# Mutational analysis of a nanobody designed against a sigma factor

The target is a sigma factor from Eubacteriales, possibly a single domain of it.

Target sequence: MNREEEIRLVRKAVRGNPDAYGQLIRQYQEYLYRMAFLQMKNEQDALDLVGSVILKGYQNIKDLKNPEWFKTWICLHRRVPDPLCQNRVRRTVLRRVPHRRHRESLS

Starting nanobody sequence: QVQLVESGGGLVQPGGRLRLSCAASGFTSRIIVMQWYRQSPGTERELVAAILGSGRSTDYGDSVKGRFTISRDNAKTTVYLEMNSLKPEDTATYYCSALALSGYYWGRGTQVTVSS

The two are predicted to dock like this:
Amino acid sequence: MNREEEIRLVRKAVRGNPDAYGQLIRQYQEYLYRMAFLQMKNEQDALDLVGSVILKGYQNIKDLKNPEWFKTWICLHRRVPDPLCQNRVRRTVLRRVPHRRHRESLS
Amino acid sequence: QVQLVESGGGLVQPGGRLRLSCAASGFTSRIIVMQWYRQSPGTERELVAAILGSGRSTDYGDSVKGRFTISRDNAKTTVYLEMNSLKPEDTATYYCSALALSGYYWGRGTQVTVSS
Repeated sequence: MNREEEIRLVRKAVRGNPDAYGQLIRQYQEYLYRMAFLQMKNEQDALDLVGSVILKGYQNIKDLKNPEWFKTWICLHRRVPDPLCQNRVRRTVLRRVPHRRHRESLS
Repeated sequence: QVQLVESGGGLVQPGGRLRLSCAASGFTSRIIVMQWYRQSPGTERELVAAILGSGRSTDYGDSVKGRFTISRDNAKTTVYLEMNSLKPEDTATYYCSALALSGYYWGRGTQVTVSS
């Protein structure tokens, strides 16, 4: 799935579309499981954590402001801590100055 | 091949009850979450109920709390939705879904109609 397709799915999921959310989760569930297993050291506990993250993500995705940050956002639900993923993405993405697009559309 | 087959839908009067079943087959890895969604024409699907594959936790949509119960058969990856005190607003196609490491799967749906 390319980035533009992912952004379209994220926008649909933000509006409550469960099929779009499910397609996004298909891209990330193996990654989430690996990170959950590193934390939990137990297969069933890791699976429960991934399930909880995905359920909470569905309930809260309406609050995602920038579709390009979906991966960071799903990681930051604090249920799948990957220090390398969360720290690197947090430092890179969150330090930028967002929200300038509305003022640049005067041409 | 992974399959989810819903059954138990039908026509029922307001205040009535129905029990939906979802039989899961063909999974080669453990199911992480099973869920029920519903959709009325012209709307997006909404979450009705969810249960962890371990059975340790359940969750419900606000409009069905206290009226619907999700449960599963320990021996046969089958999930149930017990629906009580049904209202016309509950009329929808009800879909079973399952999350496993292999993917996120949907059934074909079963119709529930609540009408006088």

All structures and changes in binding described here are computational predictions, and none has been measured.

## 1. V33F and S54G

For the binder mutations V33F and S54G, the prediction is weaker binding than the starting design, which remains the reference. Val33 in CDR1 rests against target Gly51 and Leu55, while Ser54 in CDR2 touches target Gln44 and hydrogen-bonds to Asp48. The candidate cannot be placed reliably on the target, so crowding by phenylalanine and loss of the serine hydroxyl are only possible explanations.

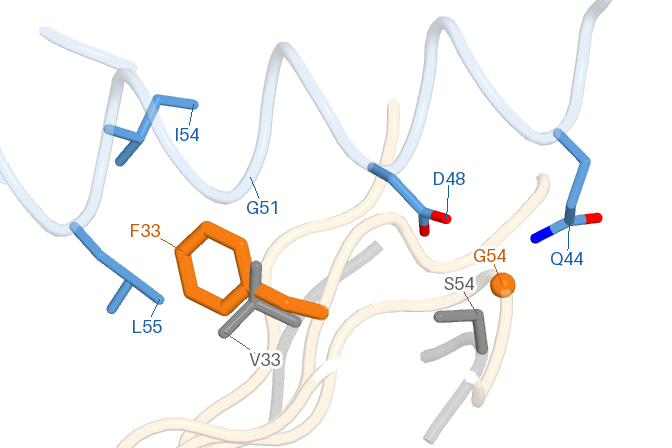
V33F and S54G near target Gln44, Asp48, Gly51 and Leu55, with old side chains gray, new ones orange and target residues blue. These views use one predicted model apiece and draw its polar contacts as dashes; the text goes by what most predictions agree on, which may be fewer bonds.

## 2. S54Y and Y104Q

The S54Y/Y104Q candidate is expected to bind far more weakly than the reference and is dropped. It puts a large ring beside target Asp48 and removes the ring of CDR3 Tyr104 from target Gly22. Either could be costly, but no dependable complex emerges to distinguish them.

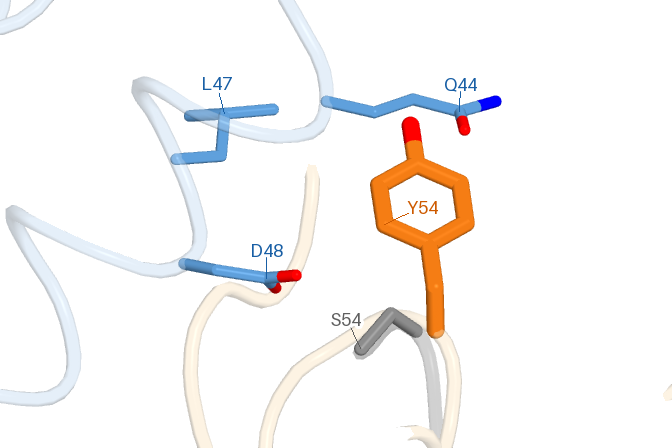
S54Y beside target Gln44, Leu47 and Asp48.

## 3. V33I

With V33I, predicted affinity for the target rises. Isoleucine retains valine's contacts with target Gly51 and Leu55 and also reaches Ile54. Glycine leaves a hollow in the target helix, which the extra carbon probably fills more completely. This candidate becomes the reference.

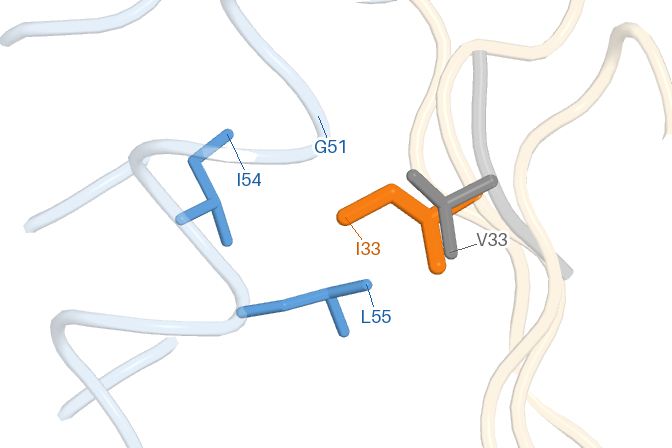
V33I beside target Gly51, Ile54 and Leu55.

## 4. L52H and G103D

For L52H with G103D, the computed verdict is worse, and neither is kept. In CDR2, His52 preserves leucine's contacts with target Asp48 and Gly51, touches Ser52 and hydrogen-bonds to the Asp48 backbone. In CDR3, Asp103 gains a salt bridge to target Arg26. Binder Ile33 does lose target Ile54, but the mostly added contacts do not readily explain the decline.

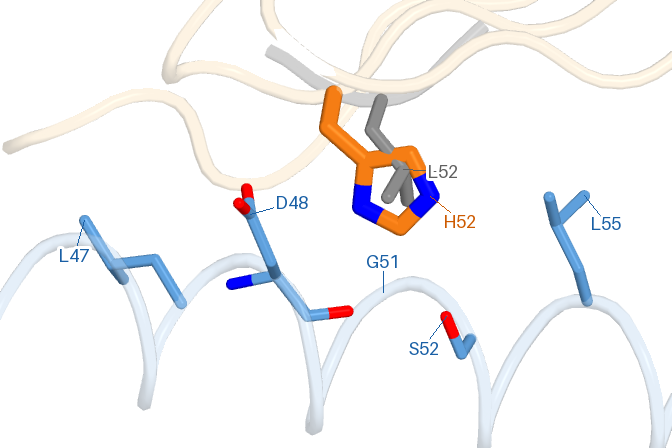
L52H beside target Asp48, Gly51 and Ser52.

## 5. R30H and Y104Q

The R30H/Y104Q candidate is expected to bind on par with the reference, which stands. CDR1 residue 30 shifts its hydrogen bond from target Gln44 to Glu43 and stays against Leu47. Binder Gln104 only grazes target Gly22, whereas tyrosine lies against both Gly22 and Arg26. The effects may be small, or they may cancel.

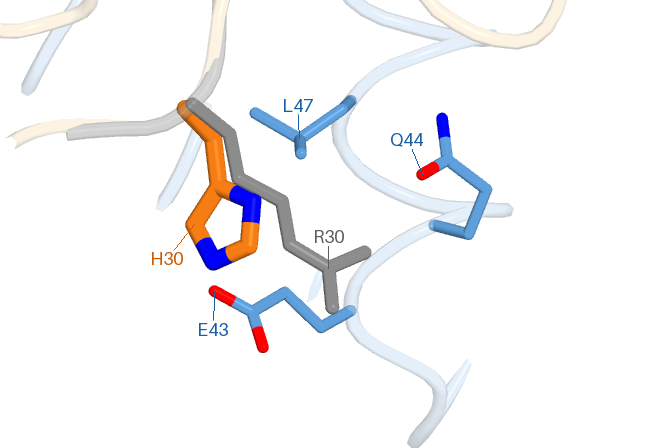
R30H beside target Glu43, Gln44 and Leu47.

## 6. G53A

With G53A, modelled affinity stays about where it was. Neither glycine nor alanine at this CDR2 position makes a persistent target contact here. Binder Arg30 gains a salt bridge to target Glu43 without evident benefit, and the mutation is set aside.

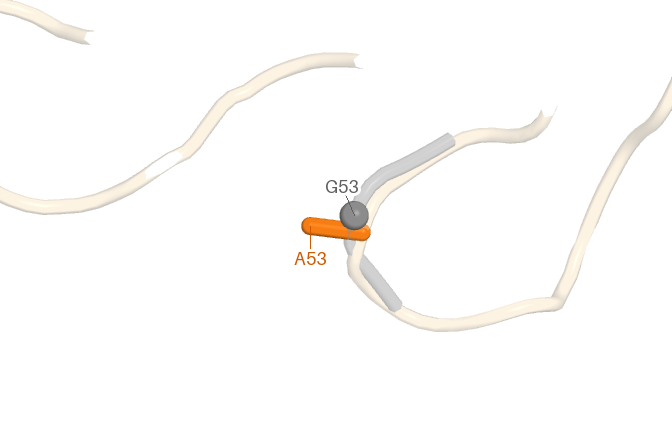
G53A, with no target residue near enough to be drawn.

## 7. R56T and L99P

For R56T with L99P, the prediction is weaker binding, so the reference is retained. Arg56 in CDR2 forms salt bridges with target Asp45 and Asp48, which the short, neutral threonine cannot replace. In CDR3, Pro99 settles against target Ile54, which leucine only brushes, while binder Ile33 loses that contact. Lost charge pairing is a plausible cause, although proline may also constrain the loop.

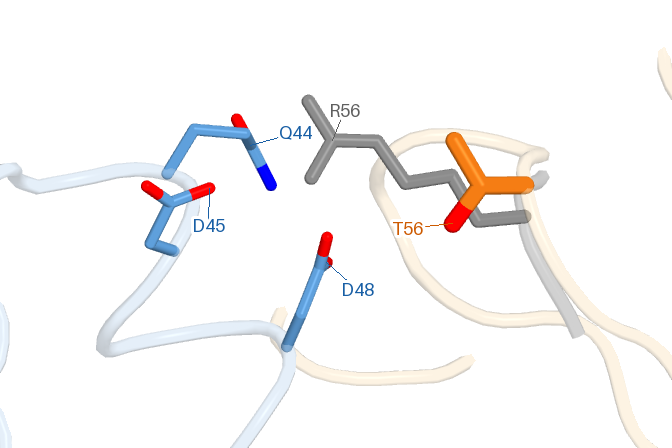
R56T beside target Gln44, Asp45 and Asp48.

## 8. I33L and Y104F

The I33L/Y104F candidate is expected to bind much as the reference does and is not adopted. Binder Leu33 only skims target Gly51 and Leu55, and binder Phe104 keeps target Gly22 but loses Arg26. Framework Trp106 gains contact with target Pro18, which might offset the looser packing.

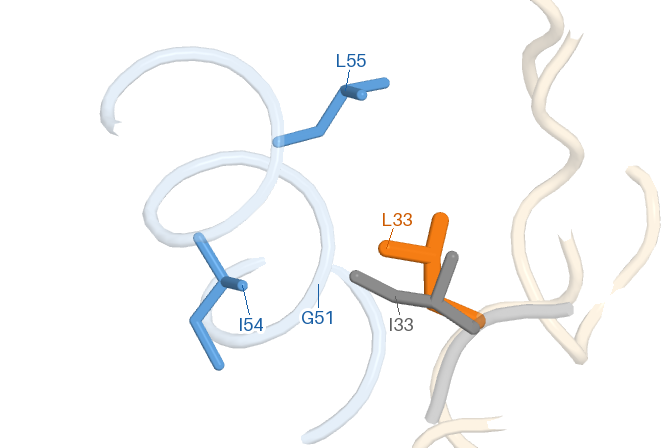
I33L beside target Gly51, Ile54 and Leu55.

## 9. S54M

With S54M, predicted affinity falls, and Ser54 is kept. Methionine cannot reproduce serine's hydrogen bond to target Asp48 and needs more room beside Gln44. The new binding geometry is uncertain, but the result, together with the glycine and tyrosine candidates, suggests a preference for a small hydrogen-bond donor.

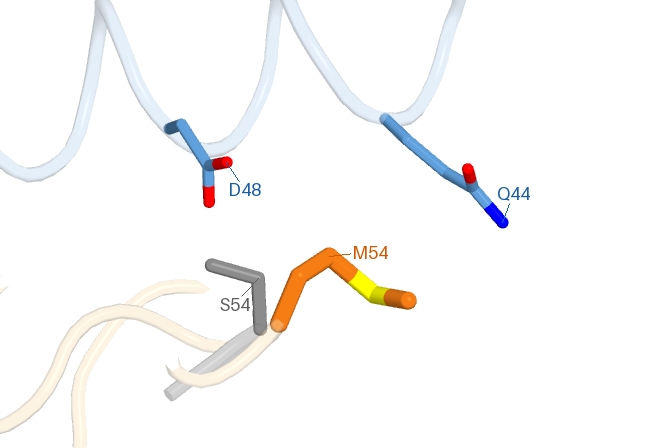
S54M beside target Gln44 and Asp48.

## 10. D59E

For D59E, the computed verdict is no appreciable difference. Asp59 in CDR2 scarcely reaches target Gln59, whereas the longer glutamate hydrogen-bonds to it and touches target Leu55. The cost of ordering and desolvating a flexible side chain may absorb that gain. Aspartate stays.

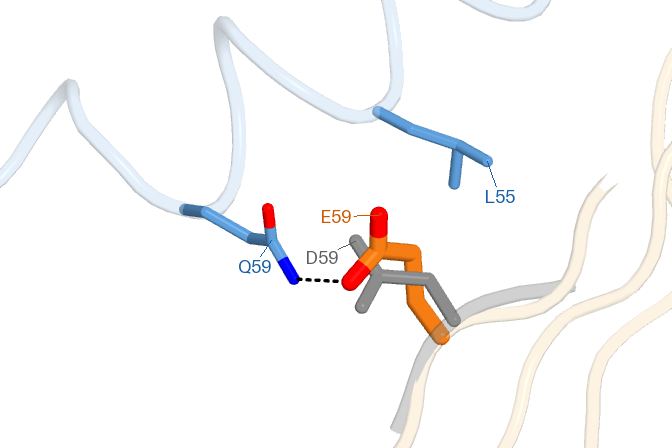
D59E beside target Leu55 and Gln59.

## 11. L99H and S102R

The L99H/S102R candidate is expected to bind far more strongly than the reference. Binder Leu99 makes only glancing contacts, but His99 fits against target Gly22, Ile25 and Ile54 and hydrogen-bonds to Gln29. Binder Arg102 reaches target Glu30, where serine merely brushes Gln29, and the backbone of binder Gly103 gains a hydrogen bond to target Gln29. A flat, polar ring appears to suit this partly hydrophobic, partly polar surface, although this candidate cannot apportion the credit. Both mutations enter the reference.

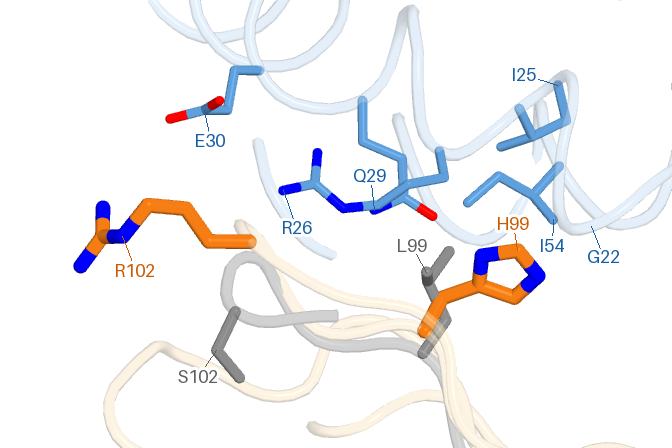
L99H and S102R beside target Gly22, Ile25, Gln29, Glu30 and Ile54.

## 12. R102A

With R102A, modelled affinity is essentially unchanged. Alanine gives up the contact with target Glu30, while its backbone hydrogen-bonds to target Arg26. The arginine side chain thus seems dispensable, which points to His99 as the main source of the preceding gain. The reference keeps Arg102.

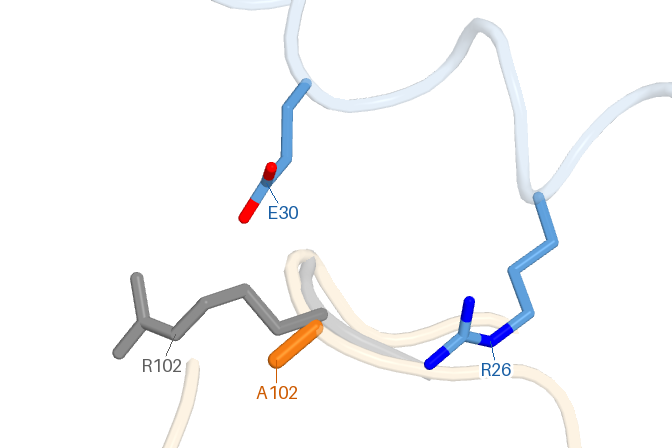
R102A beside target Arg26 and Glu30.

## 13. Y104I

For Y104I, the prediction is weaker binding, and tyrosine is retained. In the current reference, Tyr104 hydrogen-bonds to the backbone of target Pro18 and lies along Asp19, Gly22 and Arg26. Isoleucine keeps only the latter two contacts. Binder His99 also loses target Gly22, and binder Gly103 its bond to target Gln29, suggesting that tyrosine helps seat the surrounding loop.

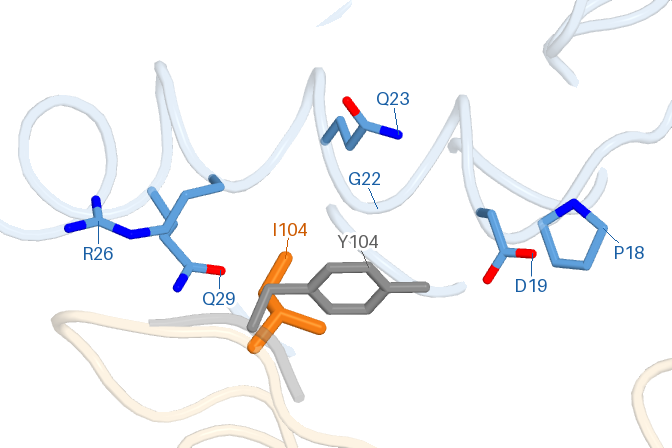
Y104I beside target Pro18, Asp19, Gly22 and Arg26.

## 14. G103D and Y104Q

The G103D/Y104Q candidate is expected to bind far more weakly and is discarded. Binder Asp103 forms a salt bridge with target Arg26, but Gln104 loses nearly all of tyrosine's contacts, and framework Trp106 parts from target Pro18 and Asp19. Since Y104Q is tolerated alongside R30H in an earlier reference, its cost probably depends on the surrounding sequence.

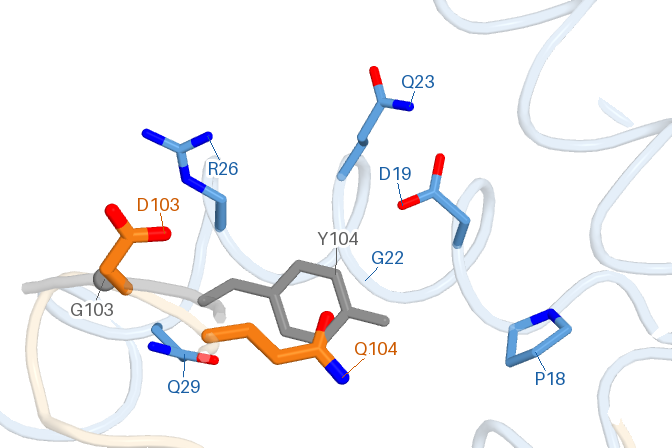
Y104Q and G103D beside target Pro18, Asp19, Gly22, Arg26 and Gln29.

## 15. Y104G

With Y104G, predicted affinity drops, and the reference stands. Glycine only grazes target Arg26 and Gln29, forfeiting tyrosine's packing and its bond to the target Pro18 backbone. No contacts are lost elsewhere, which supports a direct contribution from the tyrosine side chain.

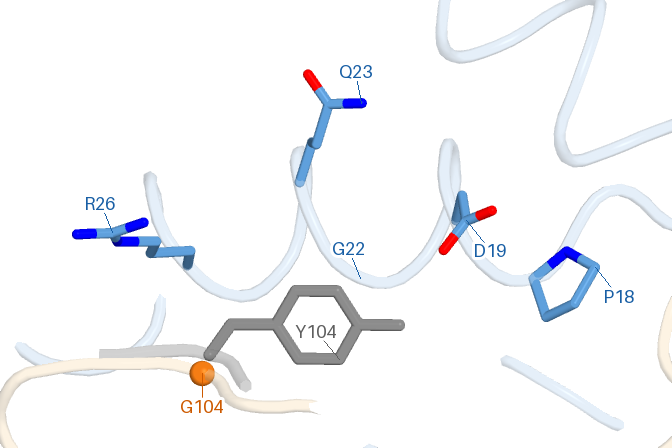
Y104G beside target Pro18, Asp19, Gly22 and Arg26.

## 16. R56G

For R56G, the computed verdict is worse, so Arg56 stays. The salt bridges to target Asp45 and Asp48 disappear, and glycine offers no lasting contact in return. Unlike R56T, this mutation is made alone, giving clearer evidence that the acidic patch favors a long, positively charged partner.

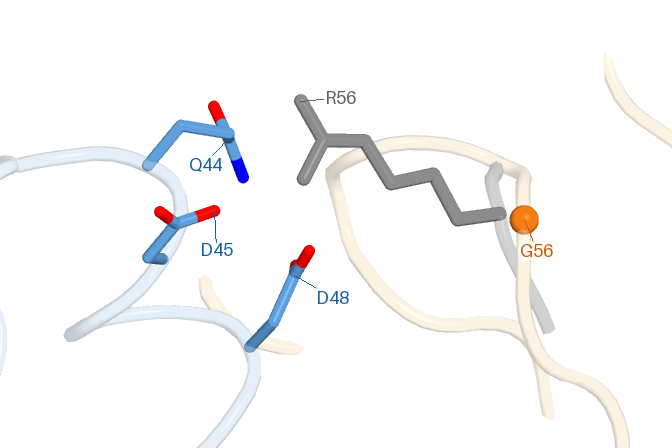
R56G beside target Gln44, Asp45 and Asp48.

## 17. I33V and G103D

The I33V/G103D candidate is expected to bind less strongly than the reference and is not kept. Binder Val33 touches target Leu55 in place of Gly51 and Ile54. Binder Asp103 pairs with target Arg26 and preserves the backbone bond to Gln29. Given the earlier benefit of V33I alone, poorer filling of the helix surface is the likelier cause.

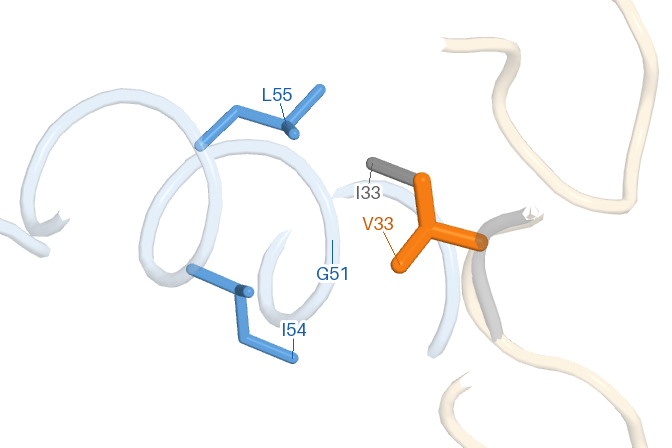
I33V beside target Gly51, Ile54 and Leu55.

## 18. A100R

With A100R, modelled affinity falls, and alanine is retained. Both residues at this CDR3 position hydrogen-bond to target Gln29 through the backbone, so arginine adds no contact. Meanwhile, binder Arg30 loses its bond to target Gln44, and binder Tyr104 its contact with target Asp19. The penalty may be indirect, but the contacts leave its origin unclear.

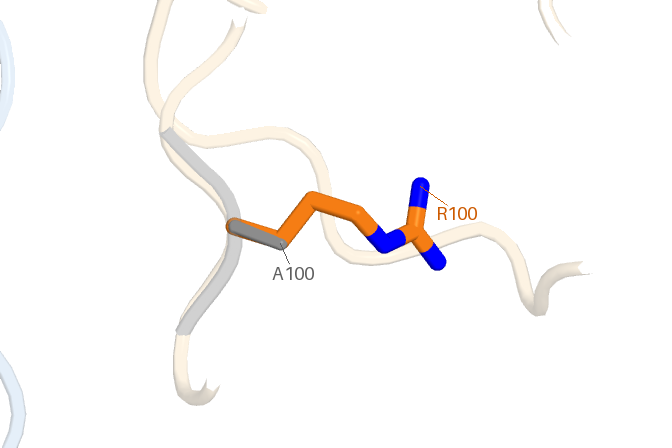
A100R, with no target residue near enough to be drawn.

## 19. G53A and G103D

For G53A with G103D, the prediction is stronger binding, and both are carried forward. Binder Ala53 now touches target Leu47, and the backbones of Ala53 and Ser54 hydrogen-bond to target Asp48. Binder Asp103 adds its salt bridge to target Arg26 while keeping the backbone bond to Gln29. These gains apparently outweigh losses that include binder His99's contacts with target Gly22 and Ile25. G53A alone is neutral in an earlier reference and G103D is never tested alone, so neither can be credited separately.

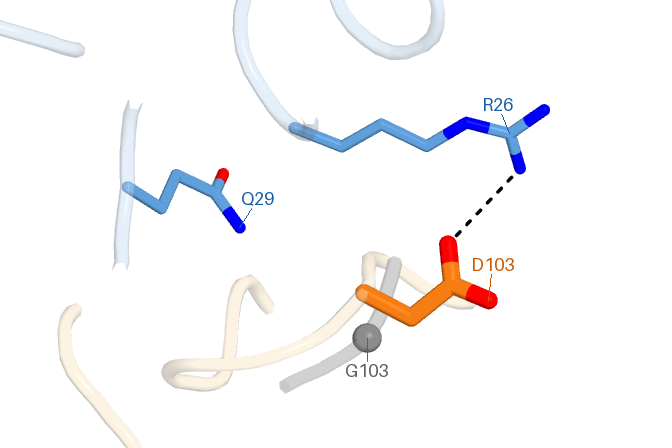
G103D beside target Arg26 and Gln29.

## The final design and the target's preferences

Candidate 19 is the best design overall. It carries V33I, G53A, L99H, S102R and G103D, has a confidently modelled interface, and is predicted to bind far better than the starting nanobody.

Final sequence: QVQLVESGGGLVQPGGRLRLSCAASGFTSRIIIMQWYRQSPGTERELVAAILASGRSTDYGDSVKGRFTISRDNAKTTVYLEMNSLKPEDTATYYCSAHALRDYYWGRGTQVTVSS

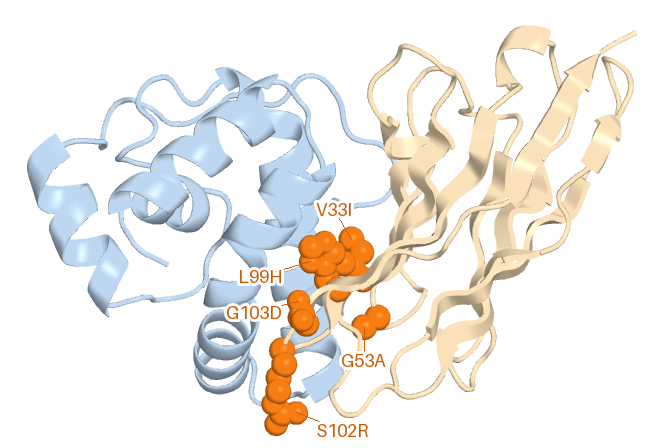
The final complex, with the target pale blue, the binder pale orange and side chains that differ from the start shown as orange spheres.

The predictions favor close packing on the target's helices, flanked by complementary charges. At binder position 33, isoleucine suits the surface around target Gly51 and Ile54 better than valine, and leucine is tolerated in a paired mutation. The acidic patch at target Asp45 and Asp48 favors arginine at binder position 56 and a small hydrogen-bond donor, serine, at 54.

In CDR3, the predictions favor histidine at 99, which combines packing against target Ile54 with a hydrogen bond to Gln29, and tyrosine at 104, which lies across target Gly22. Binder Ala100 and residue 103 hold target Gln29 through their backbones. Aspartate at 103, facing target Arg26, is supported only together with binder Ala53. Binder positions 59 and 102 appear more permissive.

The changes to avoid, on these predictions, are removing binder Arg56, replacing Ser54 with a bulky residue, placing arginine at 100, and giving up the ring at 104 once His99 and Arg102 are present. A new salt bridge or hydrogen bond does not by itself ensure better predicted binding, particularly when packing is lost elsewhere.